Recognition of a LexA repressor surface by an antibody Fv

A surface that mixes lysines with aromatic and aliphatic side chains poses two chemical problems. Its charges need partners that can compete with water, while its nonpolar patches need a close fit in shape. The site studied here, on the repressor LexA from Maledivibacter halophilus, was of this kind. Nothing was measured experimentally: all structures and binding effects were computational predictions.

The target sequence: MKLNDCHVNLYKAIKEYHTDNGYSPTVRELKDMCNYKSTSTVHGHLKVLEKAGYIEIGKRKSRSIKLL

The starting antibody Fv, numbered sequentially along each chain: VH: QVQLQQSAAELARPGASVKMSCKASGYDIEDYAMHWIKQRPGQGLEWIGYIDLVIDDIEYNQKFRDKTTLTADKSSSTAYMQLSSLTSEDSAVYYCARYDNILSVHVYWGQGTLVTVSA VL: QAVVTQESALTTSPGETVTLTCRSSTGAITEDDHPNWVQEKPDHLFTGLIGGTSKRVPGVPARFSGSLIGDKAALTITGAQTEDEAIYFCALTQQMRSVFGGGTKLTVL

Computed backbone of the complex, before any changes:
């Protein structure tokens, strides 16, 4: 699976957030941290990261991004 | 067929450094993380760290953070591990291993590089 | 950090079913620990067998299976063969960081 710079930056933001806080960021927090215009872009990138095996996203839950 | 070919055994004195290599063939090293693992008799296996060119990430086991430097050269398909400030505790066989994120296991392993540290 | 514990040695016979176990000092092993298994044969020949609790690596014989049993991870060899004589390591992996057990020497007589 090929990842682009947007996927890499999002993953690193998720990892740093977990390190700093001990729990998952929300999608809205990631949007703001990574300076995206919409949460739908963040959702798209999260799905690619999940497919590549780097994260798991909990269904219908805030703060449910697990680093794998 | 995937193959990880590691560099030859090293004999070093305490305080020195060694740099070993792991040449990958049969796949693109930009598609999988490369992990490094230490084996001493009686202590089993210790995970040292990884270099992951997929996500541009390097991580170390805290025990090895001040001793180990992981690098890779994409053009030669080779990963490297440097061990510094060697002591007798560093005498071991060191493996590179390709990690599969989907399976969550080190599937392919190199043949190991023996490091012997003696005065 | 967790300490991962395995039986130091087990003996079985060809055709028998044997189960190797893996335990964590920090509590019950769950799917989120991604228990995984590698095989070491002489001389220093390592291969991955099972990842993510129960996912068999392609090419690994079907007699190898992984599971969670109670608080432990387990590797079961159904119908052991003489070539299965090896050392088996389990590991727990989170965020691509692995903690290995001490290994189980399996003898097949």
């Amino acid at each position: 699976m090929k990842l682009n710079d947007c996927h890499v930056n999002l993953y690193k933001a998720i990892k740093e957030y977990h390190t700093d806080n001990g729990y998952s960021p929300t999608v809205r927090e990631l949007k703001d941290m990574c300076n995206y215009k919409s949460t739908s872009t963040v959702h798209g990138h999260l799905k690619v990261l999940e497919k590549a095996g780097y994260i798991e996203i909990g269904k219908r839950k805030s703060r449910s991004i697990k680093l794998l | 067929q995937v193959q990880l070919q590691q560099s030859a055994a090293e004999l070093a004195r305490p305080g020195a450094s060694v740099k070993m290599s792991c040449k990958a063939s049969g796949y693109d090293i930009e598609d999988y993380a490369m992990h490094w693992i230490k084996q001493r008799p009686g202590q089993g296996l210790e995970w040292i760290g990884y270099i992951d060119l997929v996500i541009d990430d390097i991580e170390y086991n805290q025990k090895f953070r001040d001793k180990t430097t992981l690098t890779a050269d994409k053009s030669s398909s080779t990963a490297y591990m440097q061990l510094s400030s060697l002591t007798s505790e560093d005498s071991a066989v060191y493996y590179c291993a390709r990690y599969d994120n989907i399976l969550s296991v080190h599937v392919y392993w190199g043949q190991g590089t023996l490091v012997t540290v003696s005065a | 950090q967790a300490v991962v514990t395995q039986e130091s040695a087990l003996t079985t016979s060809p055709g028998e079913t044997v189960t190797l176990t893996c335990r964590s000092s920090t509590g019950a092993i769950t799917e989120d620990d991604h228990p995984n298994w590698v095989q070491e044969k002489p001389d220093h020949l390592f291969t991955g067998l099972i990842g993510g609790t129960s996912k068999r690596v392609p090419g690994v014989p079907a007699r190898f299976s992984g599971s969670l049993i109670g608080d432990k991870a387990a590797l079961t060899i159904t119908g052991a063969q003489t070539e299965d004589e090896a050392i088996y390591f389990c590991a727990l992996t989170q965020q691509m960081r692995s903690v290995f057990g001490g290994g189980t020497k399996l003898t097949v007589l």

In the starting model, heavy-chain Asp28 and Asp31 paired with target Lys2, Asp56 with target Lys12, and Asp57 and Glu59 with target Lys15. Target Tyr54 was surrounded by heavy-chain Asp52, Val54, Ile55 and Asn101 and light-chain Met96. Light-chain Asp32 paired with target Lys66, close to the like charge of target Glu56. Each variant was made from the running best and compared with it, and its changes were carried forward only if it improved on that design.

As I read the prediction, heavy-chain N101G, in CDR-H3, made little difference to binding. Asn101 had lain against target Gly53 and Tyr54 and hydrogen-bonded to the latter, whereas glycine only grazed target Gly53 and Leu68. The amide therefore seemed dispensable, perhaps because a hydrogen bond gains little when it merely replaces one to water.

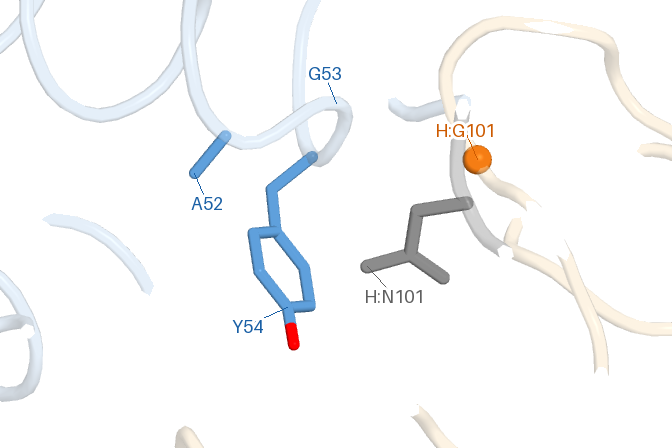
Heavy-chain N101G near target Ala52, Gly53 and Tyr54, with the old side chain gray, the new one orange and target residues blue. Each close-up shows one of several predicted models, with close polar atoms joined by dashes; a bond that most other predictions lack is treated as absent in the text.

With heavy-chain I55W, in CDR-H2, the binder was predicted to hold the target far less tightly. Ile55 had rested on target Tyr11 and Tyr54, and with tryptophan the complex could not be modelled reliably. The rigid indole was probably too large for the space beside these rings.

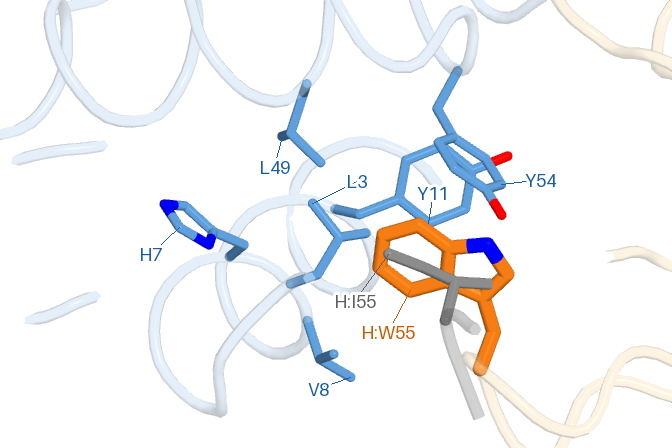
Heavy-chain I55W among target Leu3, Val8, Tyr11 and Tyr54.

The computed outcome of heavy-chain Y50F and D52S, both in CDR-H2, was essentially unchanged engagement. Tyr50 had only brushed target Lys15, while Asp52 had packed against target Tyr54 and hydrogen-bonded to it. Neither replacement kept a persistent contact, and the bond from heavy-chain Asn101 to that tyrosine also disappeared. Polar contacts to this ring again appeared expendable.

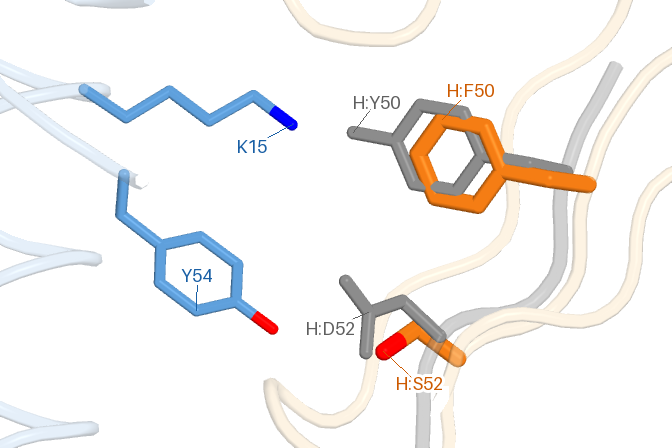
Heavy-chain Y50F and D52S with target Lys15 and Tyr54.

Following heavy-chain N101P and light-chain M96L, the complex was predicted to be less stable. Both original residues had touched target Tyr54, and the variant had no dependable binding geometry. Proline may have constrained CDR-H3, or branched leucine may have fitted less well than flexible methionine in CDR-L3; the pair could not separate these possibilities.

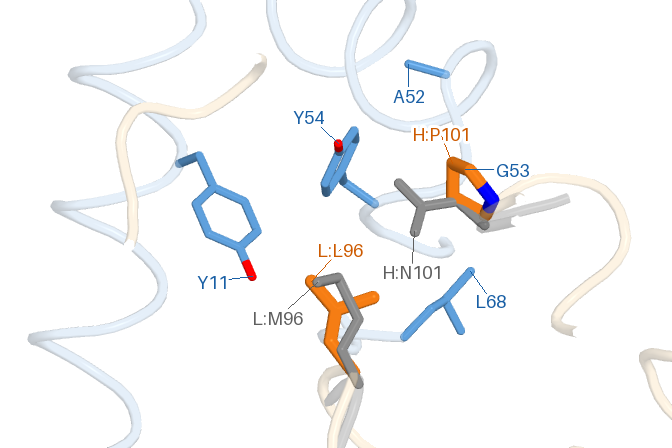
Heavy-chain N101P and light-chain M96L near target Tyr11, Tyr54 and Leu68.

The variant with heavy-chain Y50M and light-chain H34V had a looser predicted grip. The marginal contacts of Tyr50 with target Lys15 and of His34, in CDR-L1, with target Leu68 were gone, as was the packing of light-chain Met96 on target Tyr54. The histidine may have helped to position neighbouring residues, but neither change was tested alone.

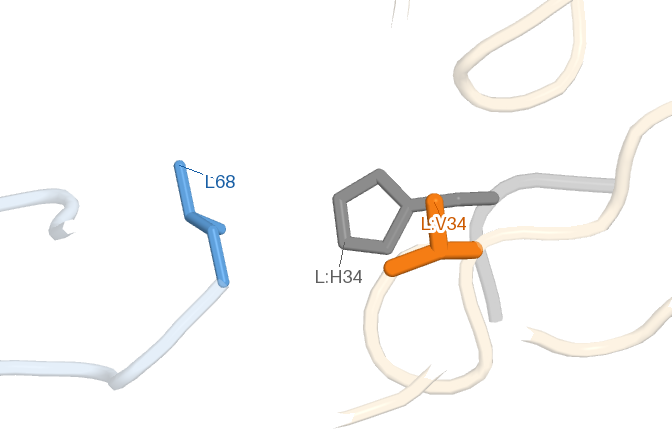
Light-chain H34V beside target Leu68.

The binder was next altered by heavy-chain S104R, in CDR-H3, which greatly tightened its predicted grip. Serine had made no lasting contact, but arginine hydrogen-bonded to the backbone of target Gly53 and packed on target Leu68. Its length and its hydrogen-bond donors presumably let it reach a loop carbonyl while covering nonpolar surface. This variant became the running best.

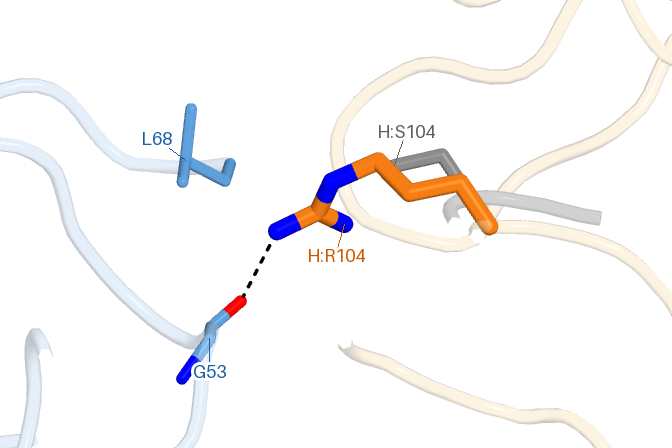
Heavy-chain S104R with target Gly53 and Leu68.

By my reading, heavy-chain Y50H with D52N was a predicted loss for binding. Asn52 kept the hydrogen bond to target Tyr54 but not the packing, and His50 lost the faint contact with target Lys15. Heavy-chain Asp56 also gave up its backbone hydrogen bond to target Lys12, and Glu59 its packing on target Lys15, suggesting a wider disturbance of CDR-H2.

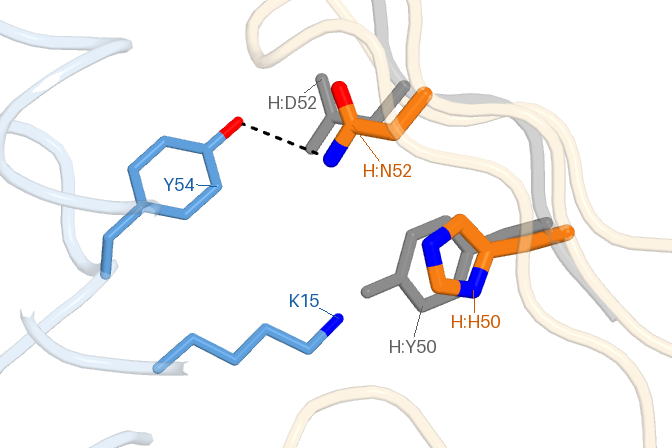
Heavy-chain Y50H and D52N with target Lys15 and Tyr54.

With heavy-chain Y50F and D52E, the modelled binder held the target much less tightly. Phe50 made no regular contact, while Glu52 reproduced the interactions of aspartate with target Tyr54. Nearby, heavy-chain Ile55 gained a backbone hydrogen bond to target Lys12, but Asp56 lost its own, Val54 left target Tyr54, and Glu59 stopped packing on target Lys15. Since Y50F had been tolerated alongside serine, the extra methylene of glutamate was the likelier cause, perhaps by displacing the loop.

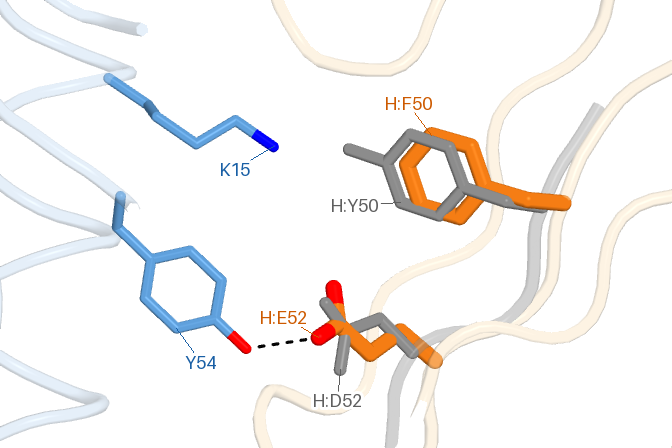
Heavy-chain Y50F and D52E with target Lys15 and Tyr54.

The predicted outcome of heavy-chain D52E with light-chain M96I was a large loss of engagement. Ile96 gave up methionine's contact with target Tyr54 and only skimmed target Leu68. Glu52 again held target Tyr54, and again heavy-chain Val54 lost its packing there and Asp56 its backbone bond to target Lys12. The repetition pointed to glutamate, although it was never tested alone: a residue can keep its own contacts while spoiling those of its neighbours.

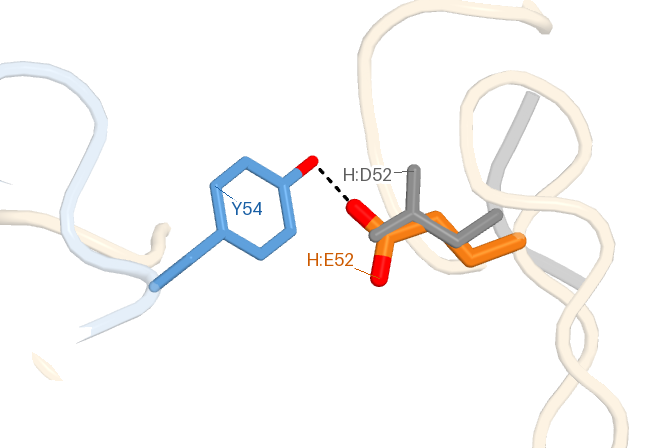
Heavy-chain D52E beside target Tyr54.

Following heavy-chain Y50L and I102L, the computed complex was about equally stable. Leu50 lay clear of the target, and Leu102, in CDR-H3, touched target Lys51, Ala52 and Gly53 as lightly as isoleucine had. Light-chain Met96 gained a backbone hydrogen bond with target Leu68, possibly offsetting losses that included the salt bridge from heavy-chain Asp56 to target Lys12.

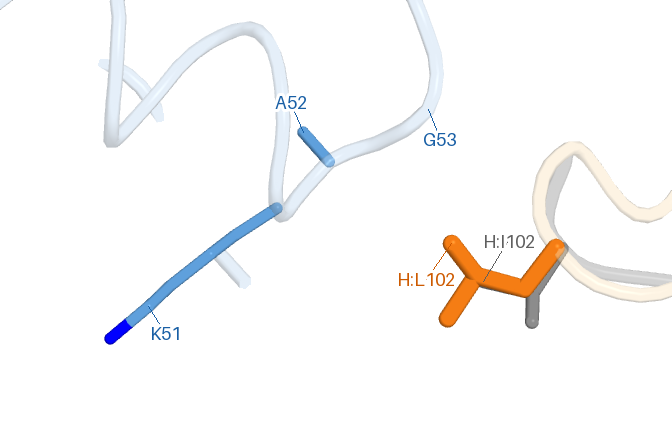
Heavy-chain I102L near target Lys51, Ala52 and Gly53.

The heavy-chain R104E variant's predicted grip was far looser than before. Both the bond to the backbone of target Gly53 and the packing on target Leu68 vanished. A carboxylate cannot donate a hydrogen bond to a carbonyl, and this single change supported the view that arginine's chemistry mattered as well as its reach.

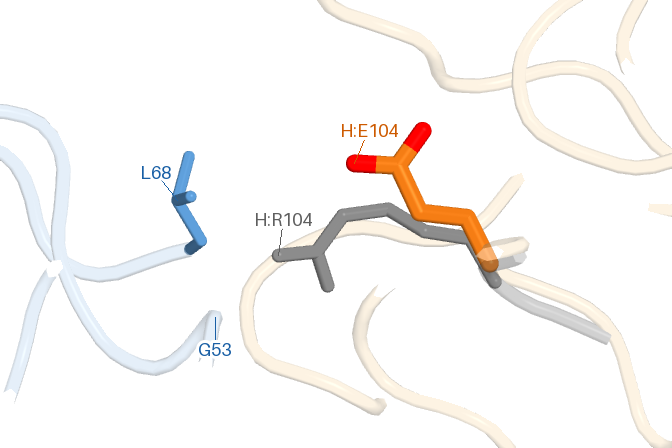
Heavy-chain R104E with target Gly53 and Leu68.

Changing the binder by heavy-chain I55R and light-chain Q95N greatly loosened its expected grip. In the running best, Ile55 sat among target Leu3, Val8, Tyr11 and Tyr54, while Gln95, in CDR-L3, packed on target Leu67 and shared a backbone hydrogen bond with Leu68. The variant could not be placed on the target with confidence. A long, charged side chain in a nonpolar recess was a plausible cause, though the shortened amide may have contributed.

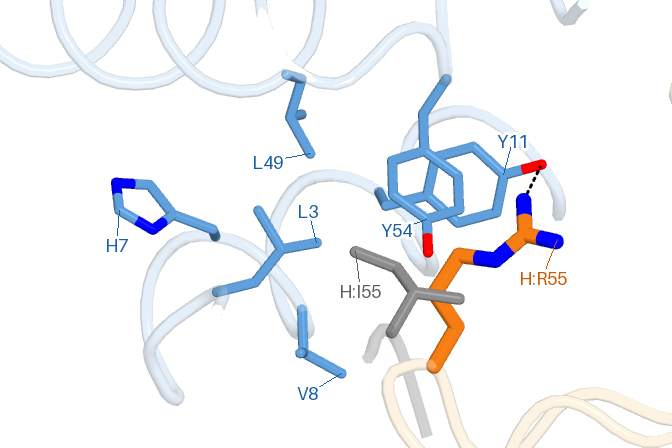
Heavy-chain I55R among target Leu3, Val8, Tyr11 and Tyr54.

I read heavy-chain I102R with R104P as a predicted loss for binding. Arg102 turned a glancing contact into a hydrogen bond to the backbone of target Lys51, but Pro104 reached neither target Gly53 nor Leu68. The new bond apparently could not repay what was surrendered at position 104.

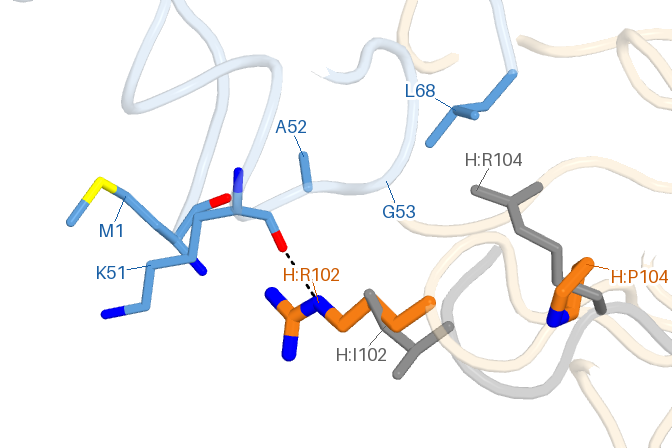
Heavy-chain I102R and R104P near target Lys51, Gly53 and Leu68.

With heavy-chain I55V and D56N, the binder was predicted to hold the target more tightly. Valine retained target Tyr11 and Tyr54 while relinquishing Leu3 and Val8. Asn56 kept the backbone hydrogen bond to target Lys12 without the salt bridge, and heavy-chain Asp57 now packed on target Lys15. A smaller side chain or a less crowded run of negative charges may have let the loop settle. Both changes entered the running best.

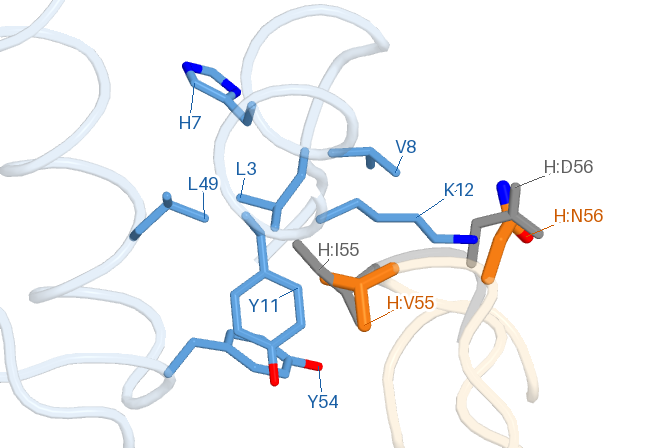
Heavy-chain I55V and D56N with target Tyr11, Lys12 and Tyr54.

The computed outcome of heavy-chain V54Y and I102L was weaker engagement. The new tyrosine kept valine's contacts with target Leu3 and Tyr54, and added packing and a hydrogen bond to the backbone of target Met1. Leu102 remained peripheral, and heavy-chain Asp57 lost its packing on target Lys15. Since I102L had been tolerated earlier, the bulky ring was the likelier cause, although its own contacts did not explain the loss.

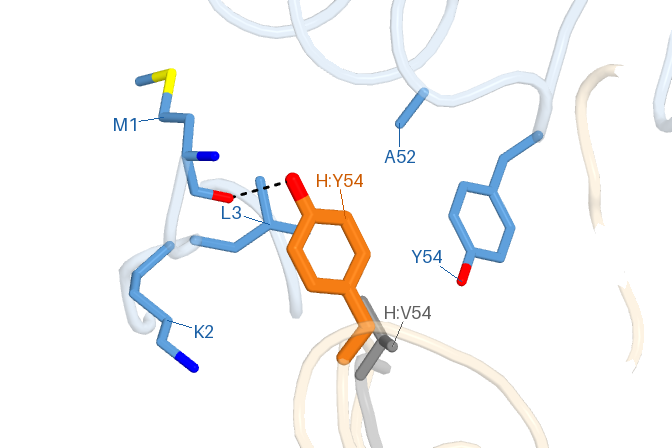
Heavy-chain V54Y with target Met1, Leu3 and Tyr54.

Following heavy-chain V55I and V107A, the modelled complex was less stable. Isoleucine touched the same two target tyrosines as valine, and position 107, in CDR-H3, stayed off the target. Light-chain His34 gained packing on target Leu68, but heavy-chain Asp57 lost its packing on target Lys15 and Asn101 a bond to the backbone of target Ala52. This fitted a preference for valine at 55, though alanine might instead have weakened the support for CDR-H3.

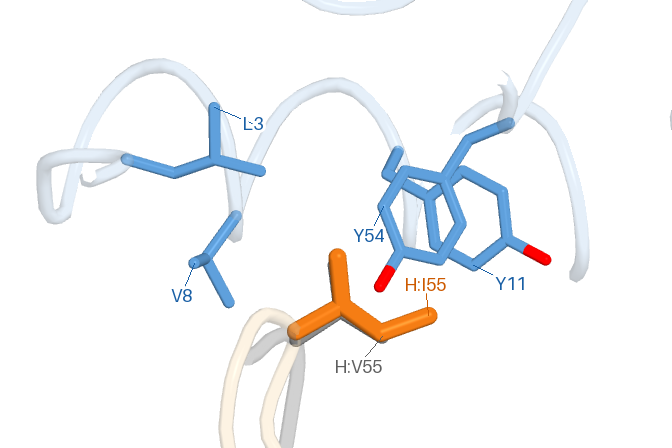
Heavy-chain V55I beside target Tyr11 and Tyr54.

The variant with heavy-chain D31S and Y50T had a tighter predicted grip. Asp31, in CDR-H1, by then only grazed target Met1 and Lys2, whereas serine packed on Met1 and made a backbone-to-backbone hydrogen bond with it. Thr50 gave up a hydrogen bond that tyrosine had formed with target Lys15. New packing joined heavy-chain Glu30 to target Lys2, light-chain His34 to target Leu68 and light-chain Met96 to target Tyr11, while heavy-chain Asp57 and Asn101 lost some contacts. The smaller side chains may together have allowed closer seating, and both were carried forward.

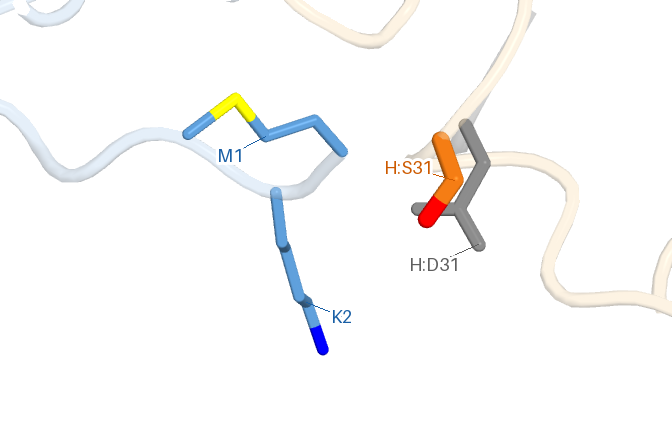
Heavy-chain D31S with target Met1 and Lys2.

This variant was the best overall, carrying heavy-chain D31S, Y50T, I55V, D56N and S104R. Its interface was modelled with confidence, and its predicted binding was far better than that of the starting design.

The final sequence: VH: QVQLQQSAAELARPGASVKMSCKASGYDIESYAMHWIKQRPGQGLEWIGTIDLVVNDIEYNQKFRDKTTLTADKSSSTAYMQLSSLTSEDSAVYYCARYDNILRVHVYWGQGTLVTVSA VL: QAVVTQESALTTSPGETVTLTCRSSTGAITEDDHPNWVQEKPDHLFTGLIGGTSKRVPGVPARFSGSLIGDKAALTITGAQTEDEAIYFCALTQQMRSVFGGGTKLTVL

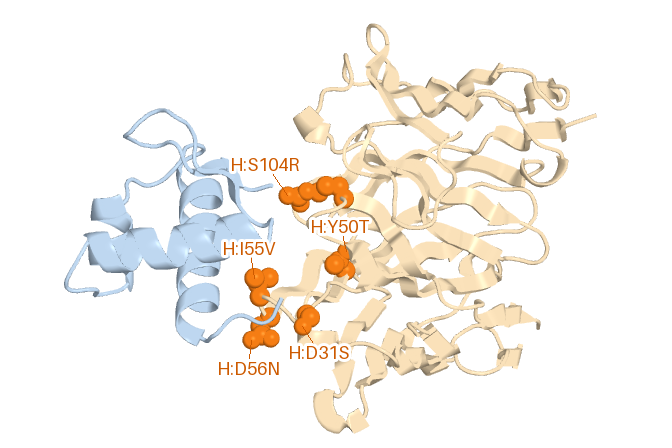
The final complex, with the target pale blue, the binder pale orange and the side chains that differ from the start as orange spheres.

The predictions favored, most clearly, arginine at heavy-chain 104, bonding to the backbone of target Gly53 and covering Leu68. They favored compact aliphatic residues at heavy-chain 54 and 55 against target Leu3, Tyr11 and Tyr54, with light-chain Met96 on the same two rings and Gln95 along target Leu67 and Leu68. Acidic partners remained for target Lys2 (heavy-chain Asp28 and Glu30), Lys15 (heavy-chain Asp57 and Glu59) and Lys66 (light-chain Asp32), but neutral residues served at heavy-chain 31 and 56, where backbone hydrogen bonds held the target. On the heavy chain, the choices to avoid were tryptophan at 55 and glutamate at 104 and, on the evidence of paired changes, arginine at 55, tyrosine at 54, glutamate at 52 and proline at 104.